The target is a GST N-terminal domain-containing protein, possibly a single domain of it, with this sequence: MLELYQAEDCPHSATVRETLTELGVSYVIHNPRRPGSDGEVLNEWAHEAMTDLGGKDAIPFLVDTDRQEQRYESDEIVDYLEEYYG

The starting binder is a nanobody: QVQLVESGGGLVQAGGSLRLSCAASGLTKSDKAMAWFRRAPGKEREFVAAIRRITGITYYADSVKGRFTISRDHAKNTVSLQMNSLRPEDTAVYYCAATERFRSKSRSIPDAYTYWGQGTRVTVSA

This is the structural model for those sequences.
Amino acid sequence: MLELYQAEDCPHSATVRETLTELGVSYVIHNPRRPGSDGEVLNEWAHEAMTDLGGKDAIPFLVDTDRQEQRYESDEIVDYLEEYYG
Amino acid sequence: QVQLVESGGGLVQAGGSLRLSCAASGLTKSDKAMAWFRRAPGKEREFVAAIRRITGITYYADSVKGRFTISRDHAKNTVSLQMNSLRPEDTAVYYCAATERFRSKSRSIPDAYTYWGQGTRVTVSA
Repeated sequence: MLELYQAEDCPHSATVRETLTELGVSYVIHNPRRPGSDGEVLNEWAHEAMTDLGGKDAIPFLVDTDRQEQRYESDEIVDYLEEYYG
Repeated sequence: QVQLVESGGGLVQAGGSLRLSCAASGLTKSDKAMAWFRRAPGKEREFVAAIRRITGITYYADSVKGRFTISRDHAKNTVSLQMNSLRPEDTAVYYCAATERFRSKSRSIPDAYTYWGQGTRVTVSA
């Protein structure tokens, strides 16, 4: 299952969502925080899950539980999605 | 076999526009991206622009950003490069390329591209 930690108002998150749309892939959205270094935490559980699992406080963050893979950075996420889901 | 055929090159005055096209045949789903490179006389190939075939996400060299637009026709396997505000330093042979493995960090590396066209010449006069 694909899980995306993101924000709707984050341009880098939007790039990943558009990639998932074009590939026709189902995924779960988590909304841990607003974008930017001073972004508001919106969901403490999701925020801690992201930072504990990935090791960074950054969005977008993709988790692929079927492949046991994870990626930060929208360019890296897009590369990953096209390789395995394209 | 993959074949890439560029067209649309020519002579244009500075400030003018040209549109290049690359007609591709033999591409499959495994061919993930297409790109434009250029080679000026006496120089190595340099990256101009790339586009991911499935998603349409684009990348540009800093020297052309805001002036050039790469686009695709998904149904016809054609990639175009609209070149506006041309400068004499844009003079080069322009090459279409395609790759089975596209990585955004290596988009500008010619060796990352599997297939190449023969090139089309663009001359921008002062």

The site is mostly helical and rich in acids: target residues E18, E22, D75, E76, D79, E82 and E83, alongside the uncharged T15, T19, L23, V78 and G86. The binder meets it with R52, I54, T55 and I57 of its CDR2 loop and R103, S104 and K105 of CDR3. Numbering runs sequentially along each chain, without an antibody scheme.

All structures and binding effects here are computed, and none is measured. Each candidate is built on the best design so far, the parent sequence, and compared with it.

What does Y59D do to a CDR2 tyrosine that only grazes the target's D75? The candidate ranks lower and is dropped. It has no reliable modelled pose, but a new carboxylate near D75 would plausibly be repelled.

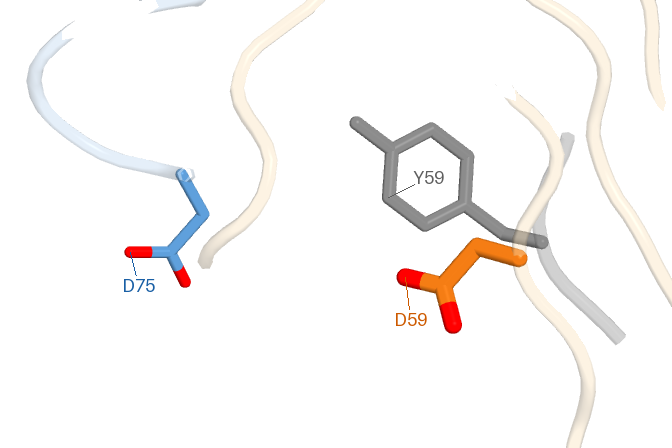
Y59D beside target D75, with the old side chain in gray, the new one in orange and target residues in blue. Dashes in these pictures mark polar contacts in a single prediction; the discussion ignores those that don't recur across predictions.

How do R52H and K105R fare together? In the binder, R52 rests against target V78 and E82 and forms salt bridges with D79 and E82, while K105 pairs with target E76. The modelled interaction gets weaker, and neither edit is kept. No dependable pose emerges. Histidine is shorter than arginine and mostly uncharged, which makes it the likelier cause, though the edits are not separated.

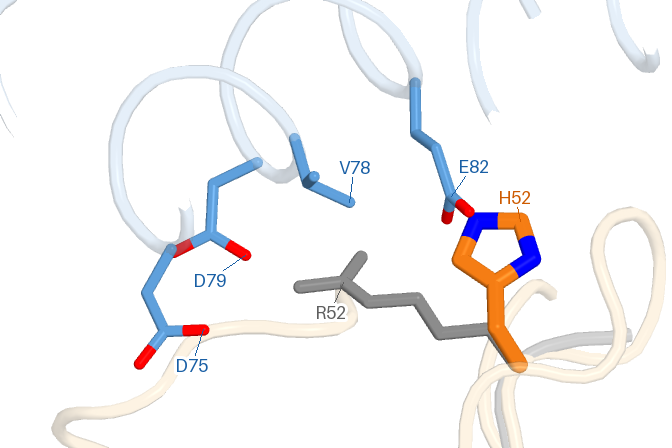
R52H laid onto the parent's pose, with target D75, V78, D79 and E82.

What happens with S104Y in CDR3? The serine touches target D75 and hydrogen bonds to D79 through both backbone and side chain. This candidate is predicted to bind better and becomes the parent sequence. Y104 keeps the D75 contact and the backbone bond, and binder Y59 gains a hydrogen bond to D75. That bond and the ring's broader surface may outweigh the lost side-chain bond to D79.

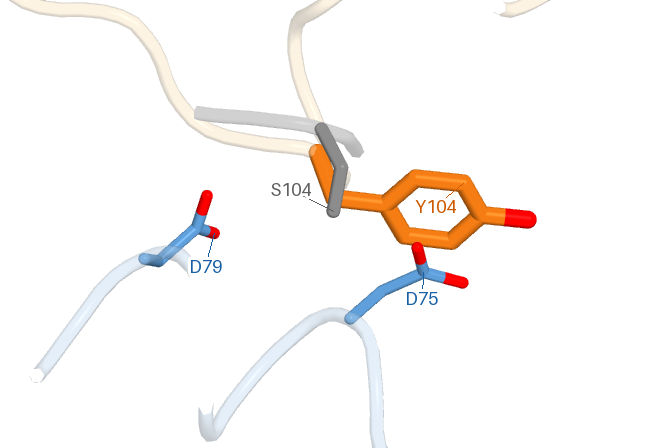
S104Y with target D75 and D79.

What if R52Q is combined with R103S? Binder R52 pairs with target D79 and E82, and binder R103 lies against D79 while bridging to E83. The result is a large predicted loss, so the arginines stay. The binder cannot be placed with confidence, but removing positive charge opposite these acids is a likely cause, with each edit's share unknown.

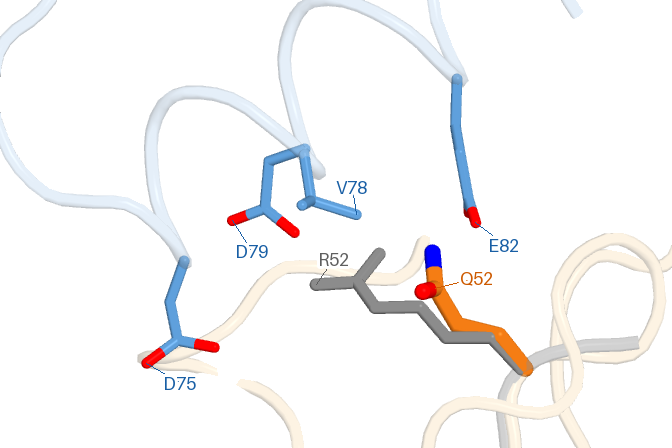
R52Q superimposed on the parent's pose, near target D75, V78, D79 and E82.

How does Y104K affect the binder, given that the tyrosine leans on target D75 and bonds to D79 through the backbone? It ranks lower, and Y104 stays. The pose shifts and the backbone bond moves to D75. Binder K32 gains a salt bridge with target E83, but binder I57 leaves V78 and Y59 loses its bond to D75. Even on an acidic surface, the ring's fit seems to matter more here than added charge.

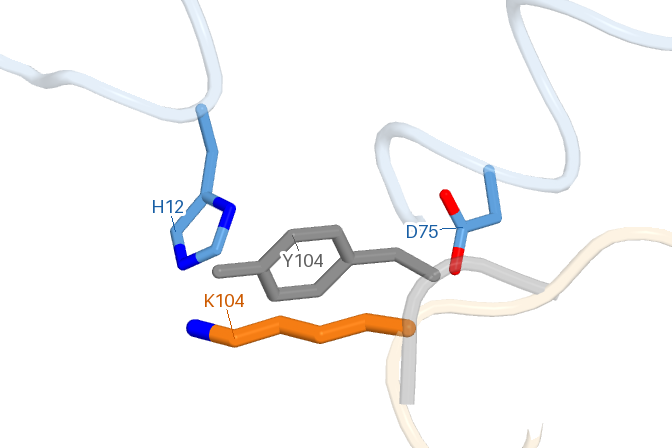
Y104K with target H12 and D75, the old binder laid onto the new pose.

What follows from F102S, at a CDR3 phenylalanine that only brushes target D79? Predicted binding is far worse, and the edit is discarded. There is no trustworthy pose, and so faint a contact does not explain the loss. The ring may instead support the shape of the loop.

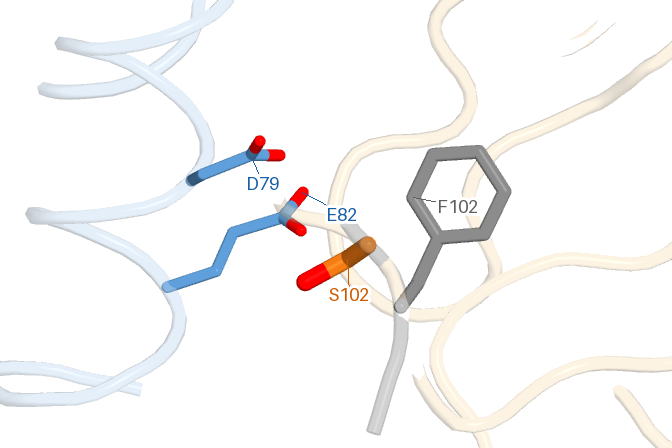
F102S near target D79 and E82.

What about R52Y alone, replacing the binder arginine that contacts target V78, D79 and E82? The modelled interaction gets much weaker, so R52 remains. The pose is uncertain. Tyrosine offers bulk but cannot form salt bridges, which suggests that this position needs positive charge with a long reach.

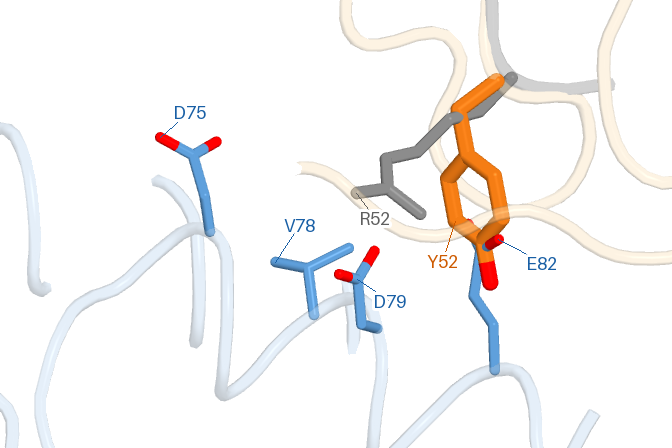
R52Y laid onto the parent's pose, among target D75, V78, D79 and E82.

How does F102E compare, putting an acid where the binder's ring skims target D79? It ranks far lower and is set aside, with no clear pose. Repulsion from D79 could contribute, but uncharged serine also fares badly, so the missing ring is the simpler shared explanation.

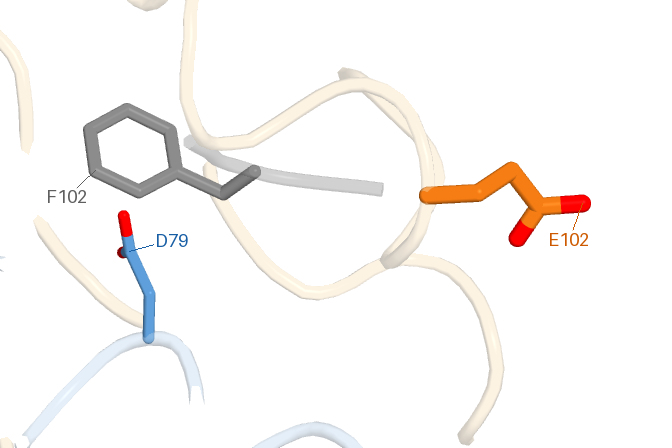
F102E overlaid on the parent's pose, beside target D79.

What does R103F change, where the binder's arginine lies on target D79 and pairs with E83? The edit is predicted to be strongly deleterious and is not kept. F103 still touches D79, but the E83 salt bridge is gone, and binder K105 no longer packs against target E76. Packing alone apparently cannot replace the charge.

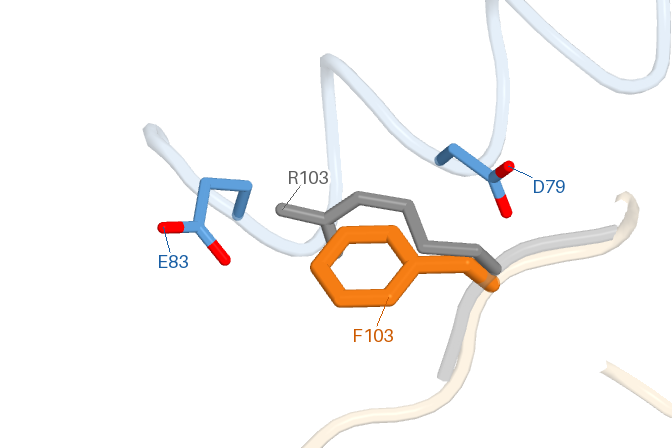
R103F with target D79 and E83.

And Y104L, which puts leucine at the binder's contact with target D75 and D79? This is a predicted loss, leaving the parent sequence unchanged. As with lysine, the pose moves, the backbone bond switches to D75, and binder K32 reaches target E83. Binder T55 and I57 lose touch with target T19 and V78, respectively. A hydrophobic side chain alone does not seem to reproduce tyrosine's fit.

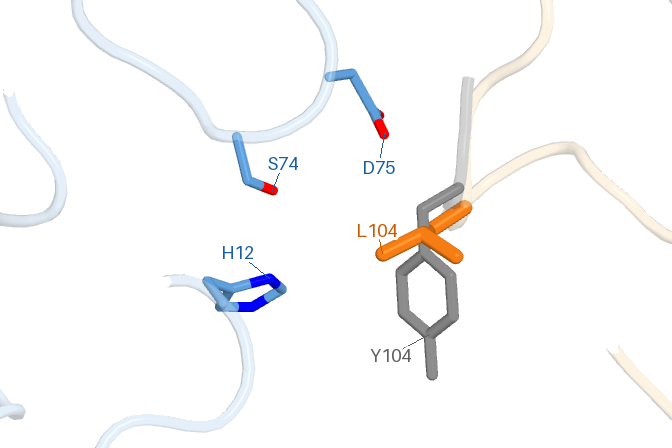
Y104L with target H12, S74 and D75, the old binder laid onto the new pose.

What is the effect of I57D, at a CDR2 isoleucine that sits against target T15 and V78? The candidate is predicted to bind far worse and is dropped. Its pose is unresolved, but a carboxylate is probably costly beside a valine and among the target's acids.

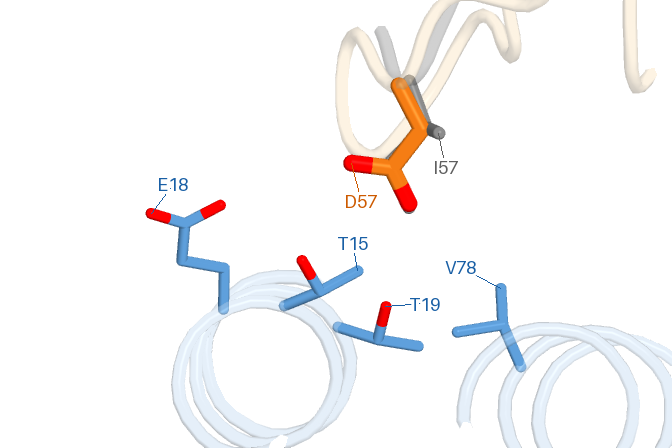
I57D among target T15, E18, T19 and V78.

How does the binder respond to Y104S with K105D? Its tyrosine contacts target D75 and D79, and its lysine touches and pairs with E76. The candidate ranks lower, and neither edit carries forward. Serine regains its side-chain bond to D79, but binder Y59 loses its bond to D75, and D105 sits near the like-charged E76. Binder R103 trades its E83 salt bridge for E76 and D79. Both repulsion and the loss of tyrosine may contribute.

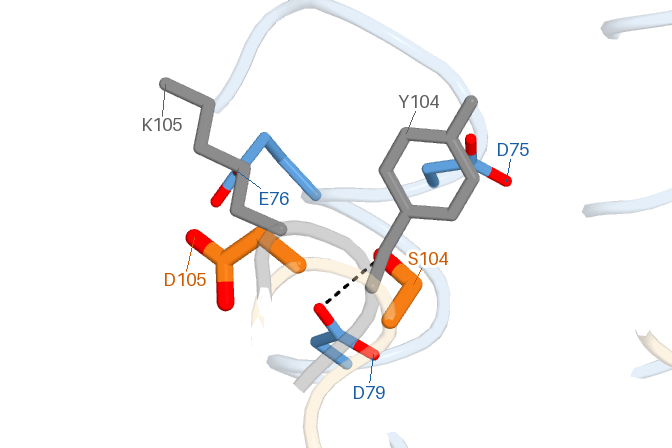
Y104S and K105D with target D75, E76 and D79.

What comes of T55A, trimming a CDR2 threonine that touches target T19 and E22? The modelled interaction gets stronger, and A55 joins Y104 in the parent sequence. Alanine sits against target E18 and T19, and neighbouring binder I54 gains contacts with E22 and E82, although K105 stops packing against E76. The smaller side chain may let CDR2 settle more snugly.

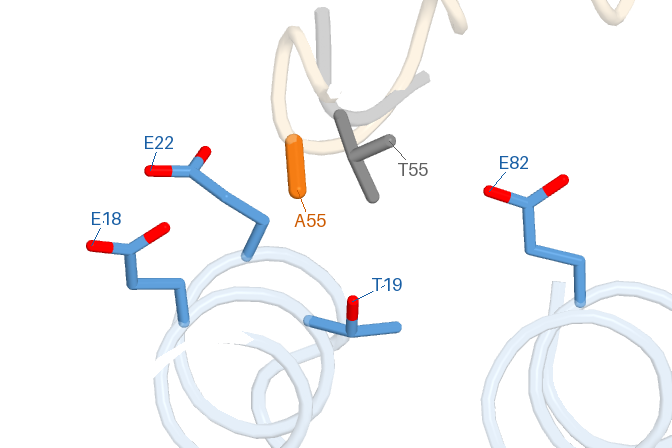
T55A with target E18, T19, E22 and E82.

Where does F102N rank, with an amide replacing the binder ring at the edge of target D79? It falls far below the parent sequence, so F102 stays. Again no pose is dependable. Serine, glutamate and asparagine all remove a large hydrophobic group, consistent with a structural role that target contacts do not reveal.

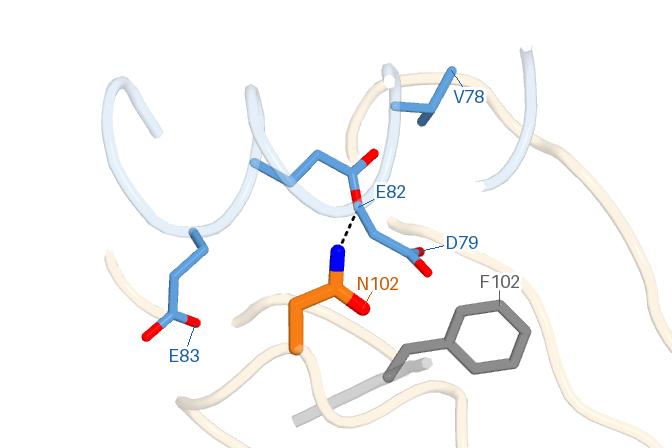
F102N near target V78, D79, E82 and E83.

What do T99L and Y104S do together in CDR3? T99 has no lasting contact with the target, while Y104 meets its D75 and D79. The predicted loss is large, and both edits are discarded. L99 also makes no lasting contact, S104 regains its side-chain bond to D79, and binder K105 pairs with target E76. These contacts do not explain the drop. Giving up tyrosine probably costs something, and leucine may disturb the loop.

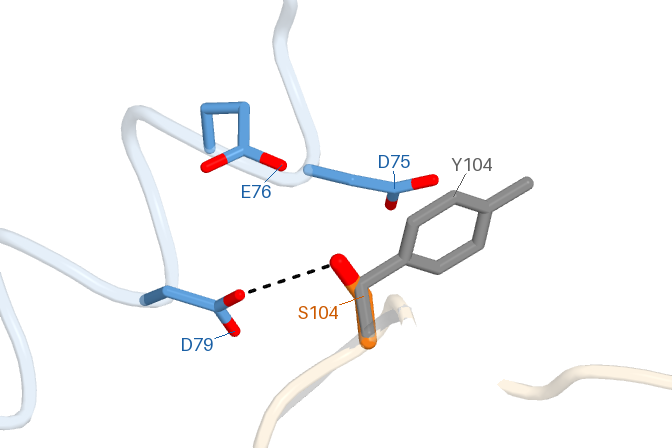
Y104S with target D75, E76 and D79.

What about A55T with K105D? Binder A55 rests on target E18 and T19, and K105 now only just reaches E76. The modelled interaction gets much weaker, and the parent sequence stands. In a shifted pose, T55 touches target E22 and L23 and bonds to E82, binder I54 loses E22 and L23, and D105 finds no steady partner. Undoing the alanine edit and adding an acid could both be responsible.

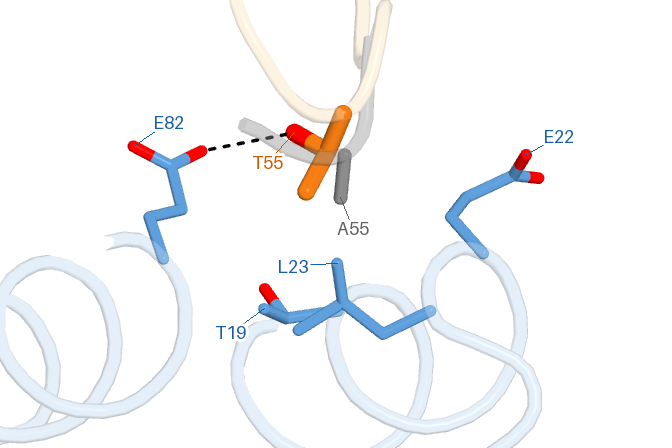
A55T with target T19, E22, L23 and E82, the old binder laid onto the new pose.

How does I57L fare, moving a branch in the binder side chain that meets target T15 and V78? It is predicted to be deleterious and is not retained. Leucine keeps those contacts, while binder K105 gains a salt bridge with E76 and Y59 stops packing against D75. The cause is unclear, though the altered shape may nudge neighbouring residues.

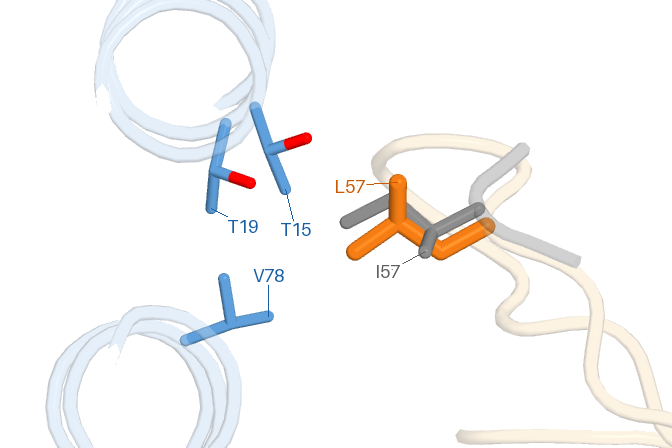
I57L with target T15, T19 and V78.

What happens when I57Q comes with S106T? Binder I57 lies against target T15 and V78, and S106 in CDR3 has no persistent target contact. The pair brings a predicted gain and is kept. Q57 leaves V78 but still touches T15, and it hydrogen bonds to the T15 backbone and to T19. T106 makes no steady contact. A neutral amide seems well suited to the target's threonines, although neither edit is tested alone.

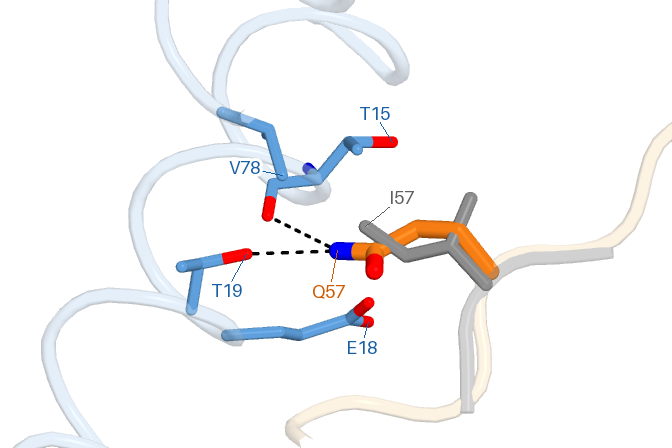
I57Q among target T15, E18, T19 and V78.

That candidate is the best overall. It carries T55A, I57Q, S104Y and S106T, ranks far higher than the start, and has a confidently predicted interface. Its sequence is: QVQLVESGGGLVQAGGSLRLSCAASGLTKSDKAMAWFRRAPGKEREFVAAIRRIAGQTYYADSVKGRFTISRDHAKNTVSLQMNSLRPEDTAVYYCAATERFRYKTRSIPDAYTYWGQGTRVTVSA

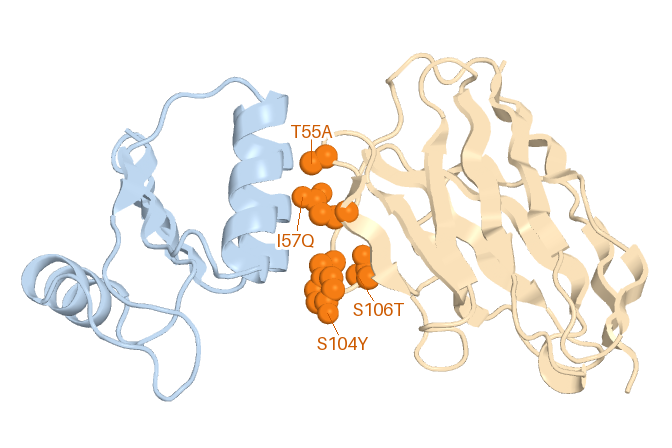
The final complex, with the target in pale blue, the binder in pale orange and side chains that differ from the start as orange spheres.

Against this target, the predictions favor a binder with long, positive side chains facing the acidic helix: R52 for target D79 and E82, and R103 for E83. Binder R101 also pairs with E83 in the final model, though it is never varied. Around target D75 they favor tyrosines at binder positions 59 and 104, and they favor keeping F102 despite its minimal contact. In CDR2, the preferred arrangement has the untested I54 against target L23 and E82, a small alanine at 55, and a neutral, hydrogen-bonding glutamine at 57, seen only together with T106.

The predictions argue against removing the charge at binder positions 52 or 103, replacing the rings at 102 or 104, and bringing acids to this acidic surface. Every candidate with a new carboxylate, whether at 57, 59, 102 or, alongside other edits, 105, ranks lower than its parent.